RfaH is a transcription antitermination protein from Gammaproteobacteria. The site addressed here is a helix bearing two adjacent arginines, together with neighbouring strands and loops.

Target sequence: MILIMMKNIQNDNQNNQWFLVRCKNKQERRASLNLANQSIASYYPLINVVKMRRGKKQVIREPLFPGYIFVYIDPSSFLASKVANTFGVCGYVQFSGRPQVVPDTIVGDLKARACLVIDESIQFSEEMVVSGGKCKNMKEIFLEPEGERRSSILIDMLN

Starting minibinder, 83 residues: MTPEEIAEAIKDADLEEQKELAKELAKEYKKSDLYKKTVENNPDPYYLSEKILDDIIDYLKDDVDDYDILDELAEEALKEVLK

Here is the predicted structure of the unmutated complex.
Amino acid sequence: MILIMMKNIQNDNQNNQWFLVRCKNKQERRASLNLANQSIASYYPLINVVKMRRGKKQVIREPLFPGYIFVYIDPSSFLASKVANTFGVCGYVQFSGRPQVVPDTIVGDLKARACLVIDESIQFSEEMVVSGGKCKNMKEIFLEPEGERRSSILIDMLN
Amino acid sequence: MTPEEIAEAIKDADLEEQKELAKELAKEYKKSDLYKKTVENNPDPYYLSEKILDDIIDYLKDDVDDYDILDELAEEALKEVLK
């Protein structure tokens, strides 16, 4: 088992980049598990969102970016061709006919904020304070309670 | 009840009732033409179970918002299908 884990680390070479990958609706965890079975590293941030349901606060755990996952891979490698045919995966997100790269700094920033909570019941316009935000779009992501809007902000940020 | 109607009932149920409804969804799914086609198209047992899970998640995804609960119910339904 330890040897298998060490082989997974060997997939992390100096030509690896993060790519934005589209998943089937609500299958991000499944996609991540099936990618891991092929020794392909991936990351999809999860977040707790406080929502108002029938007048009560309810905590719902969901992906920060529903429908998307980050995949860490060398685009020239054999494994890169396997991603799109993995259960739960729809394919690479493309911009101008090329797979969309996610800068390492953005992934690092998301990992640093993994413990934040988004609360739709505290929707204040200019007074919301989000600790640790580095850019406006990153700050907006952690203020937006609707996951589809968070994904749209991500895509705009990466354009 | 169709699997779709059972999934709609899951939306408003508590967790214990949701688990029972997931089992009923699995039983109705096994009677469906979709299940027959899924089995026919996937002779390898590993790929069959993944495609069944795909079908189950498709029934539940619009009615179960919490991803931890969705995973639990999908697993309950998958177990029932594979009995």
């Amino acid at each position: 088992m330890i040897l298998i884990m060490m082989k997974n680390i060997q997939n992390d070479n100096q030509n690896n980049q993060w790519f934005l990958v589209r998943c089937k609706n609500k299958q991000e965890r499944r996609a991540s598990l099936n990618l891991a079975n092929q020794s392909i590293a991936s990351y999809y941030p999860l977040i707790n969102v406080v929502k108002m349901r029938r007048g009560k606060k309810q905590v719902i755990r969901e992906p920060l970016f529903p429908g998307y996952i980050f995949v860490y891979i060398d685009p020239s490698s054999f494994l890169a061709s396997k991603v799109a045919n993995t259960f739960g995966v729809c394919g690479y997100v493309q911009f101008s006919g090329r797979p969309q790269v996610v800068p390492d700094t953005i992934v690092g920033d998301l990992k640093a904020r993994a413990c934040l909570v988004i609360d739709e019941s505290i929707q204040f316009s200019e007074e919301m304070v989000v600790s640790g935000g580095k850019c406006k779009n990153m700050k907006e992501i952690f203020l937006e309670p609707e996951g589809e809007r968070r994904s749209s902000i991500l895509i705009d940020m990466l354009n | 009840m169709t699997p779709e109607e059972i999934a709609e009932a899951i939306k408003d149920a508590d967790l214990e009732e949701q688990k029972e409804l997931a089992k009923e969804l699995a039983k109705e799914y096994k009677k469906s033409d979709l299940y027959k086609k899924t089995v026919e198209n996937n002779p390898d047992p590993y790929y069959l179970s993944e495609k069944i899970l795909d079908d189950i998640i498709d029934y539940l995804k619009d009615d179960v918002d919490d991803y931890d609960i969705l995973d639990e119910l999908a697993e309950e339904a998958l177990k029932e299908v594979l009995k």

All structures and effects are computational predictions, evaluated at the interface, and none is measured. The binder engages the site mainly through helices 4 and 5, and each round mutates the running best.

In round 1, the predicted effect of p.Glu50Gln + p.Asp71Asn on binding is strongly positive. On helix 4, Gln50 replaces a salt bridge to target Arg30 with hydrogen bonds to target Arg30 and Asn34. On helix 5, Asn71 rests against target Arg29 where aspartate formed a salt bridge, and binder Tyr67 gains hydrogen bonds to target Glu28. Amides both donate and accept hydrogen bonds, which may suit this surface, but neither mutation is tested alone. Both are carried forward.

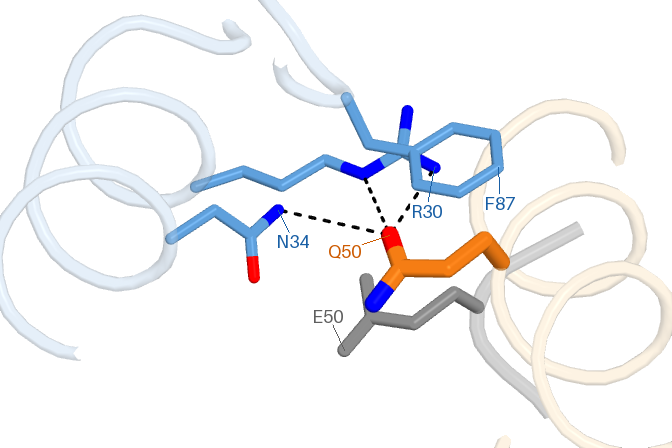
p.Glu50Gln, with the old side chain gray, the new one orange, and target Arg30, Asn34 and Phe87 blue. Throughout, dashed lines are the polar contacts of just the one model drawn; a bond that most other predictions lack is treated as absent in the text.

In round 2, p.Gln50Thr + p.Tyr67Glu is expected to weaken binding greatly. The shorter Thr50 loses the side-chain hydrogen bonds to target Arg30 and Asn34. On helix 5, Tyr67 lies among target Lys26, Glu28, Arg29, Tyr44, Leu46 and Pro63. Glutamate gives up much of that packing and sits near target Glu28, which probably repels it.

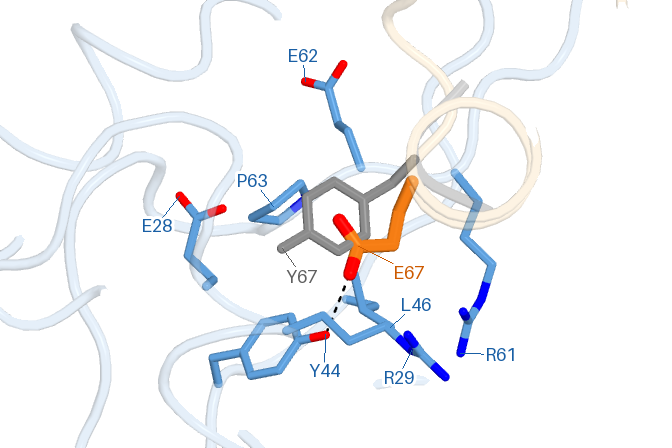
p.Tyr67Glu with target Glu28, Tyr44 and Leu46.

In round 3, the binder with p.Gln50Asp + p.Tyr67Phe is predicted to underperform the running best. Asp50 forms a salt bridge with target Arg30 but loses the bond to target Asn34. Phe67 preserves the ring packing but lacks the hydrogen bonds to target Glu28 and Arg29, so the tyrosine hydroxyl may matter.

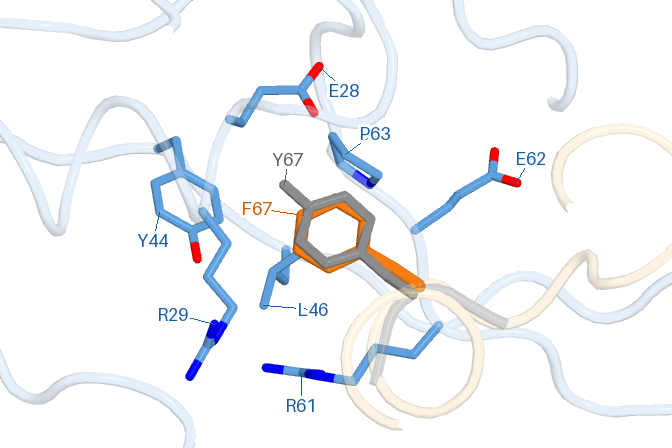
p.Tyr67Phe with target Glu28, Arg29 and Pro63.

In round 4, the computed effect of p.Leu70Phe + p.Ala74Ser, both on helix 5, is positive. Phe70 lies against target Lys26, as leucine did, while position 74 makes no lasting contact either way. The ring may cover the lysine's aliphatic chain better, although binder Asp54 loses its links to target Lys24 and Gln27, and the contacts do not clearly explain the gain. Both mutations join the running best.

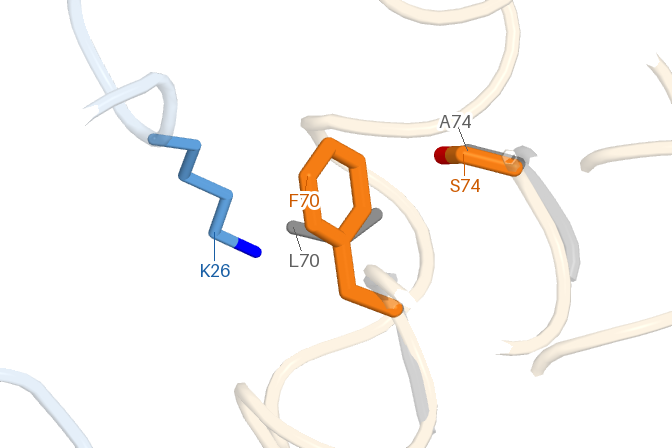
p.Leu70Phe + p.Ala74Ser with target Lys26.

In round 5, modelling suggests that p.Gln50Glu + p.Phe70Leu weakens binding. These reversions restore the salt bridges from binder Glu50 to target Arg30 and from binder Asp54 to target Lys24, while Leu70 still touches target Lys26. The added charge pairs apparently do not make up for losing the amide and the ring together.

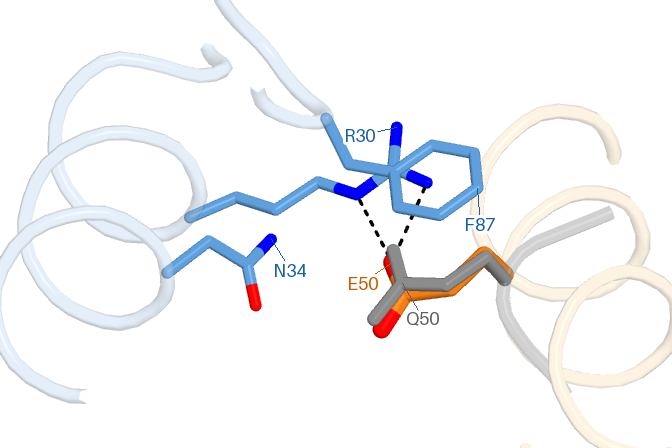
p.Gln50Glu with target Arg30, Asn34 and Phe87.

In round 6, the binder with p.Tyr46Asp + p.Ile57Ser is predicted to fall short of the running best. On helix 4, Asp46 loses the tyrosine's packing against target Phe87, and Ser57 only grazes target Gln27, where isoleucine rested. The small polar replacements probably leave both patches less covered.

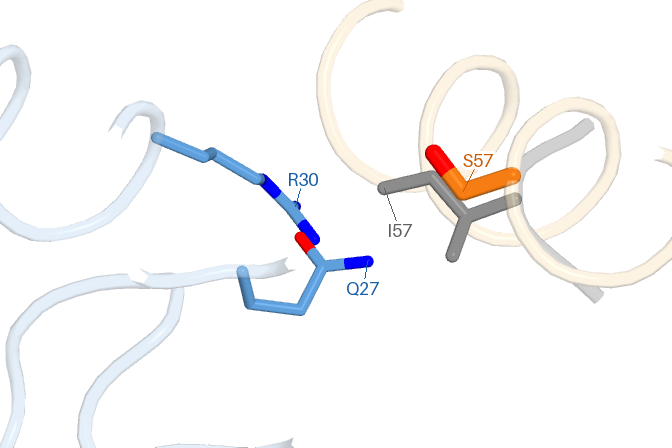
p.Ile57Ser with target Gln27 and Arg30.

In round 7, the modelled effect of p.Tyr67Arg + p.Glu75Arg on binding is negative. Arg67 pairs with target Glu28 but loses the tyrosine's hydrogen bonds and much of its packing. Further along helix 5, Arg75 forfeits the salt bridge to target Arg29. The binder shifts on the target, and the new charge pair seems a poor exchange for these losses.

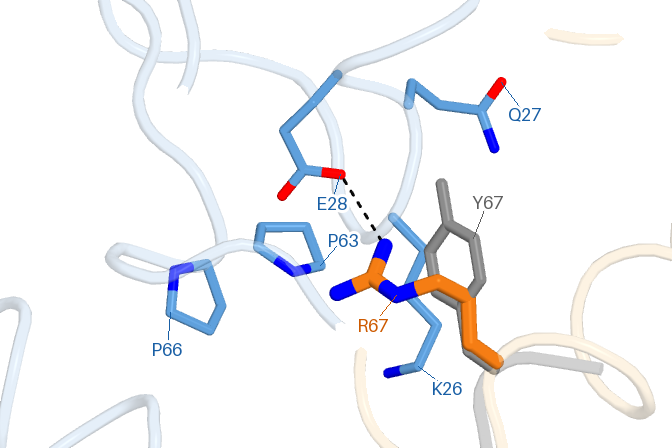
p.Tyr67Arg with target Lys26, Glu28 and Pro63, the old binder overlaid on the new pose.

In round 8, p.Gln50Phe + p.Phe70Ala is expected to weaken binding sharply. Phe50 touches target Arg30 and Phe87 without any hydrogen bond, and Ala70 scarcely reaches target Lys26. Binder Asp54 also loses its salt bridge to target Arg30, so the cost plausibly combines lost packing with an arginine deprived of polar partners.

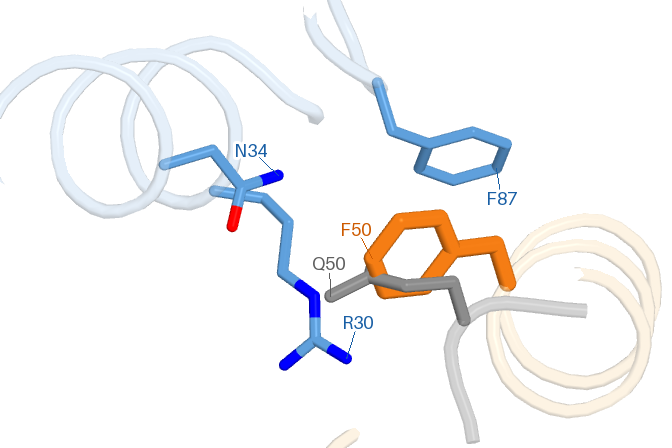
p.Gln50Phe with target Arg30, Asn34 and Phe87.

In round 9, the binder with p.Asn71Gly + p.Glu75Asp roughly matches the running best in predicted binding. Gly71 nearly loses touch with target Arg29, while Asp75 maintains the salt bridge to it. The asparagine side chain thus appears dispensable here, and either acid seems to serve at position 75. Neither mutation is kept.

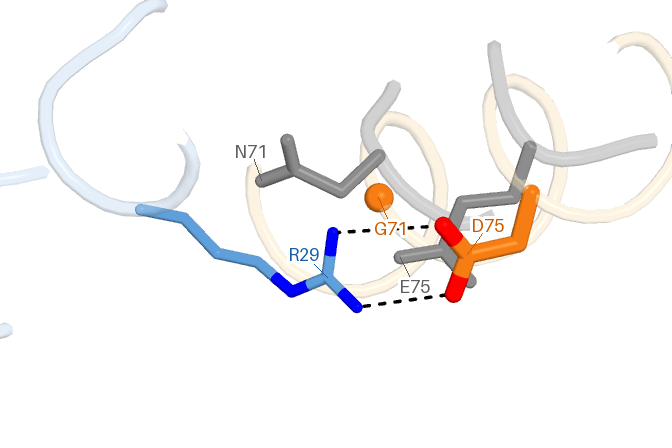
p.Asn71Gly + p.Glu75Asp with target Arg29.

In round 10, the predicted effect of p.Lys61Arg + p.Asp68Asn is neutral. At the end of helix 4, binder position 61 loses its backbone hydrogen bond to target Lys26. On helix 5, Asn68 trades a salt bridge with target Arg61 for a bond to that residue's backbone. Gains elsewhere, including a hydrogen bond from binder Tyr46 to target Asn34, may offset the losses. The running best stands.

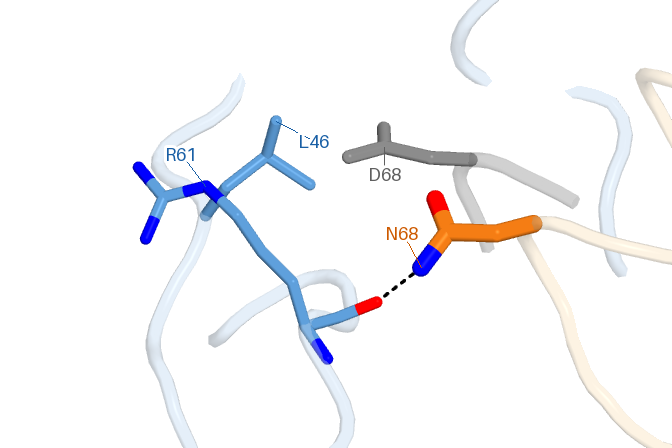
p.Asp68Asn with target Leu46 and Arg61.

In round 11, modelling indicates that p.Gln50Glu + p.Lys61Asn weakens binding. Glu50 again turns a hydrogen bond to target Arg30 into a salt bridge, and Asn61 keeps the backbone bond to target Lys26. Binder Asp12 loses a salt bridge to target Arg54, but it also does so in round 10, so the contacts offer little explanation.

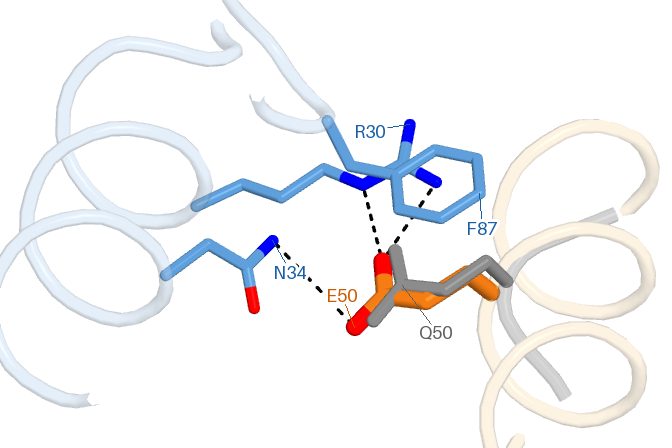
p.Gln50Glu beside target Arg30, Asn34 and Phe87.

In round 12, the binder with p.Gln50Ser + p.Lys61Arg is expected to underperform the running best. Binder Arg61 adds packing against target Lys26, while Ser50 retains the backbone hydrogen bond to target Arg30 but loses the side-chain one. Since the arginine is tolerated in round 10, serine's short reach is the likelier cause.

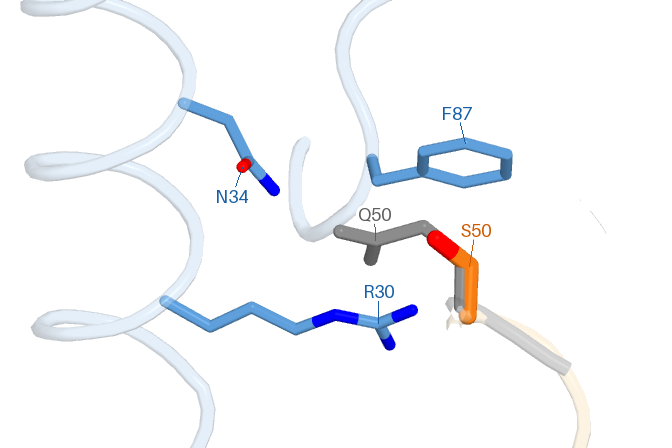
p.Gln50Ser with target Arg30, Asn34 and Phe87.

In round 13, the computed effect of p.Asp44Asn + p.Gln50Glu is neutral. Binder position 44, in a loop, has no stable target contact before or after, and Glu50 regains its salt bridge to target Arg30. Glutamate is therefore not always costly, perhaps because removing another acid here preserves the net charge. The pair is not adopted.

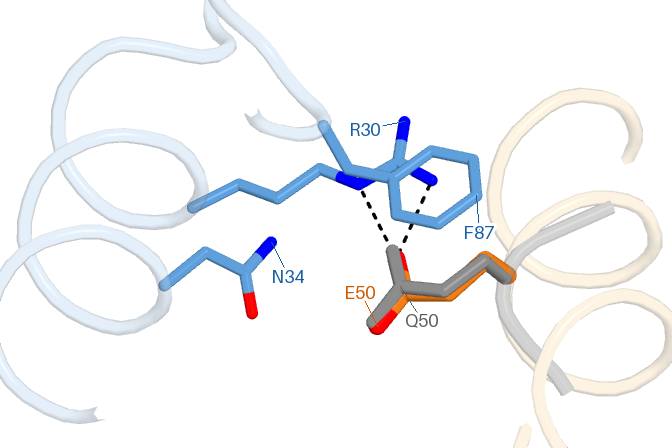
p.Gln50Glu near target Arg30, Asn34 and Phe87.

In round 14, p.Glu40Lys + p.Asp68Gln is predicted to strengthen binding. Position 40, on helix 3, makes no persistent contact in either form. Gln68 lies against target Arg61 in place of a salt bridge, and binder Tyr46 and Tyr67 gain hydrogen bonds to target Asn34 and Tyr44, respectively. These adjustments or the binder's reduced negative charge may account for the gain. Both mutations are carried forward.

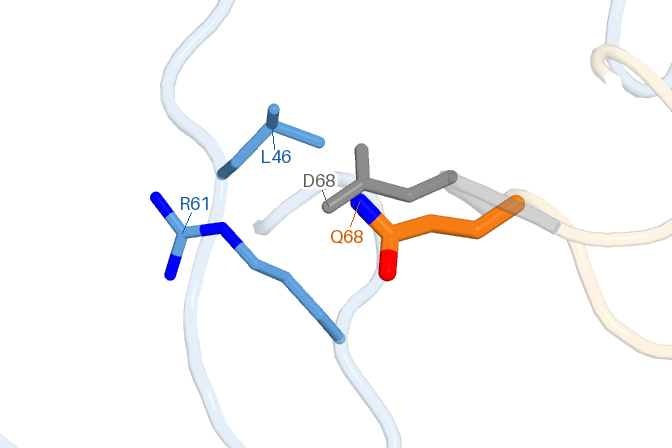
p.Asp68Gln with target Leu46 and Arg61.

In round 15, the binder with p.Tyr47Leu + p.Gln50Val falls far below the running best in predicted binding. Both original helix 4 residues touch target Phe87, and Gln50 also bonds to target Arg30 and Asn34. The variant cannot be placed reliably, so its contacts are unknown, although a valine side chain cannot form hydrogen bonds.

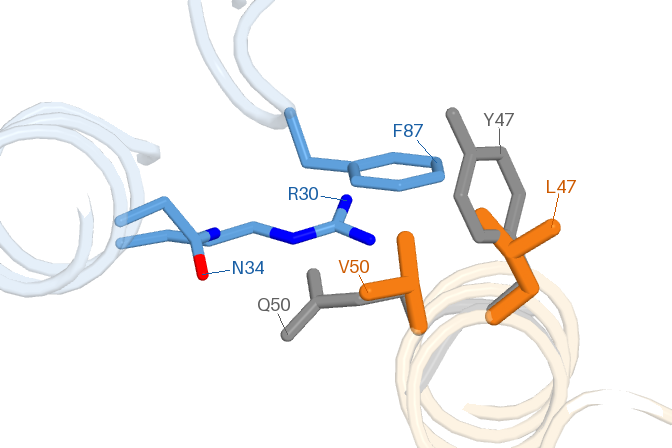
p.Tyr47Leu + p.Gln50Val with target Arg30, Asn34 and Phe87, the variant overlaid on the earlier pose.

In round 16, the modelled effect of p.Asp54Tyr + p.Ile57Phe is strongly negative. On helix 4, Asp54 pairs with target Arg30 and Ile57 rests on target Gln27. Two bulky rings may crowd this face while removing the charge pair, but the variant's position is too uncertain to confirm this.

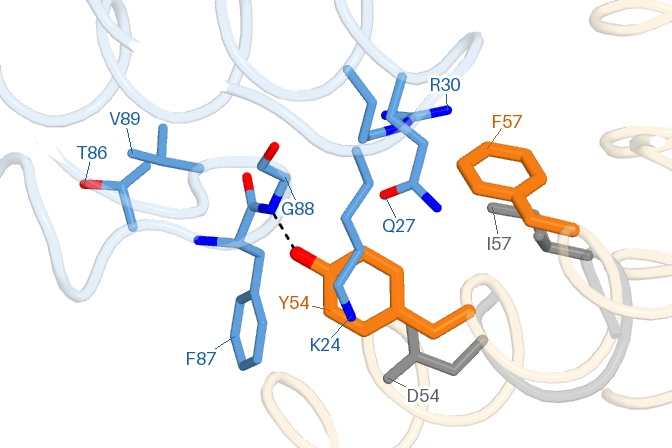
p.Asp54Tyr + p.Ile57Phe with target Lys24, Gln27 and Arg30.

The best design overall comes from round 14 and carries p.Glu40Lys + p.Glu50Gln + p.Asp68Gln + p.Leu70Phe + p.Asp71Asn + p.Ala74Ser. Its interface is modelled with confidence, and its predicted binding is far better than that of the starting design.

Final sequence: MTPEEIAEAIKDADLEEQKELAKELAKEYKKSDLYKKTVKNNPDPYYLSQKILDDIIDYLKDDVDDYQIFNELSEEALKEVLK

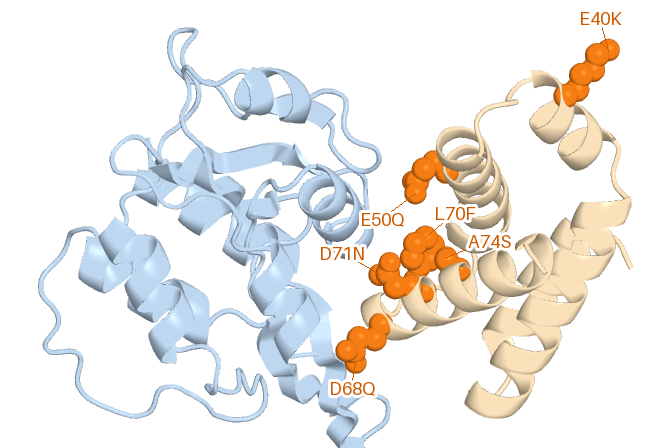
The final complex, with the target pale blue, the binder pale orange and side chains that differ from the start as orange spheres.

For this target, the predictions favor a binder whose helix 4 offers glutamine at position 50 to target Arg30 and Asn34, aspartate at 54 to the same arginine, tyrosines at 46 and 47 to target Phe87, and isoleucine at 57 to target Gln27. On helix 5, they favor tyrosine at 67 for both packing and hydrogen bonding, phenylalanine at 70 against target Lys26, uncharged residues at 68 and 71, and an acid at 75 for target Arg29. Because the mutations come in pairs, each preference is an inference. The predictions argue against short or hydrophobic side chains at 50, charged ones at 67, shrinking 46, 57 or 70, and bulky rings at 54 and 57 together.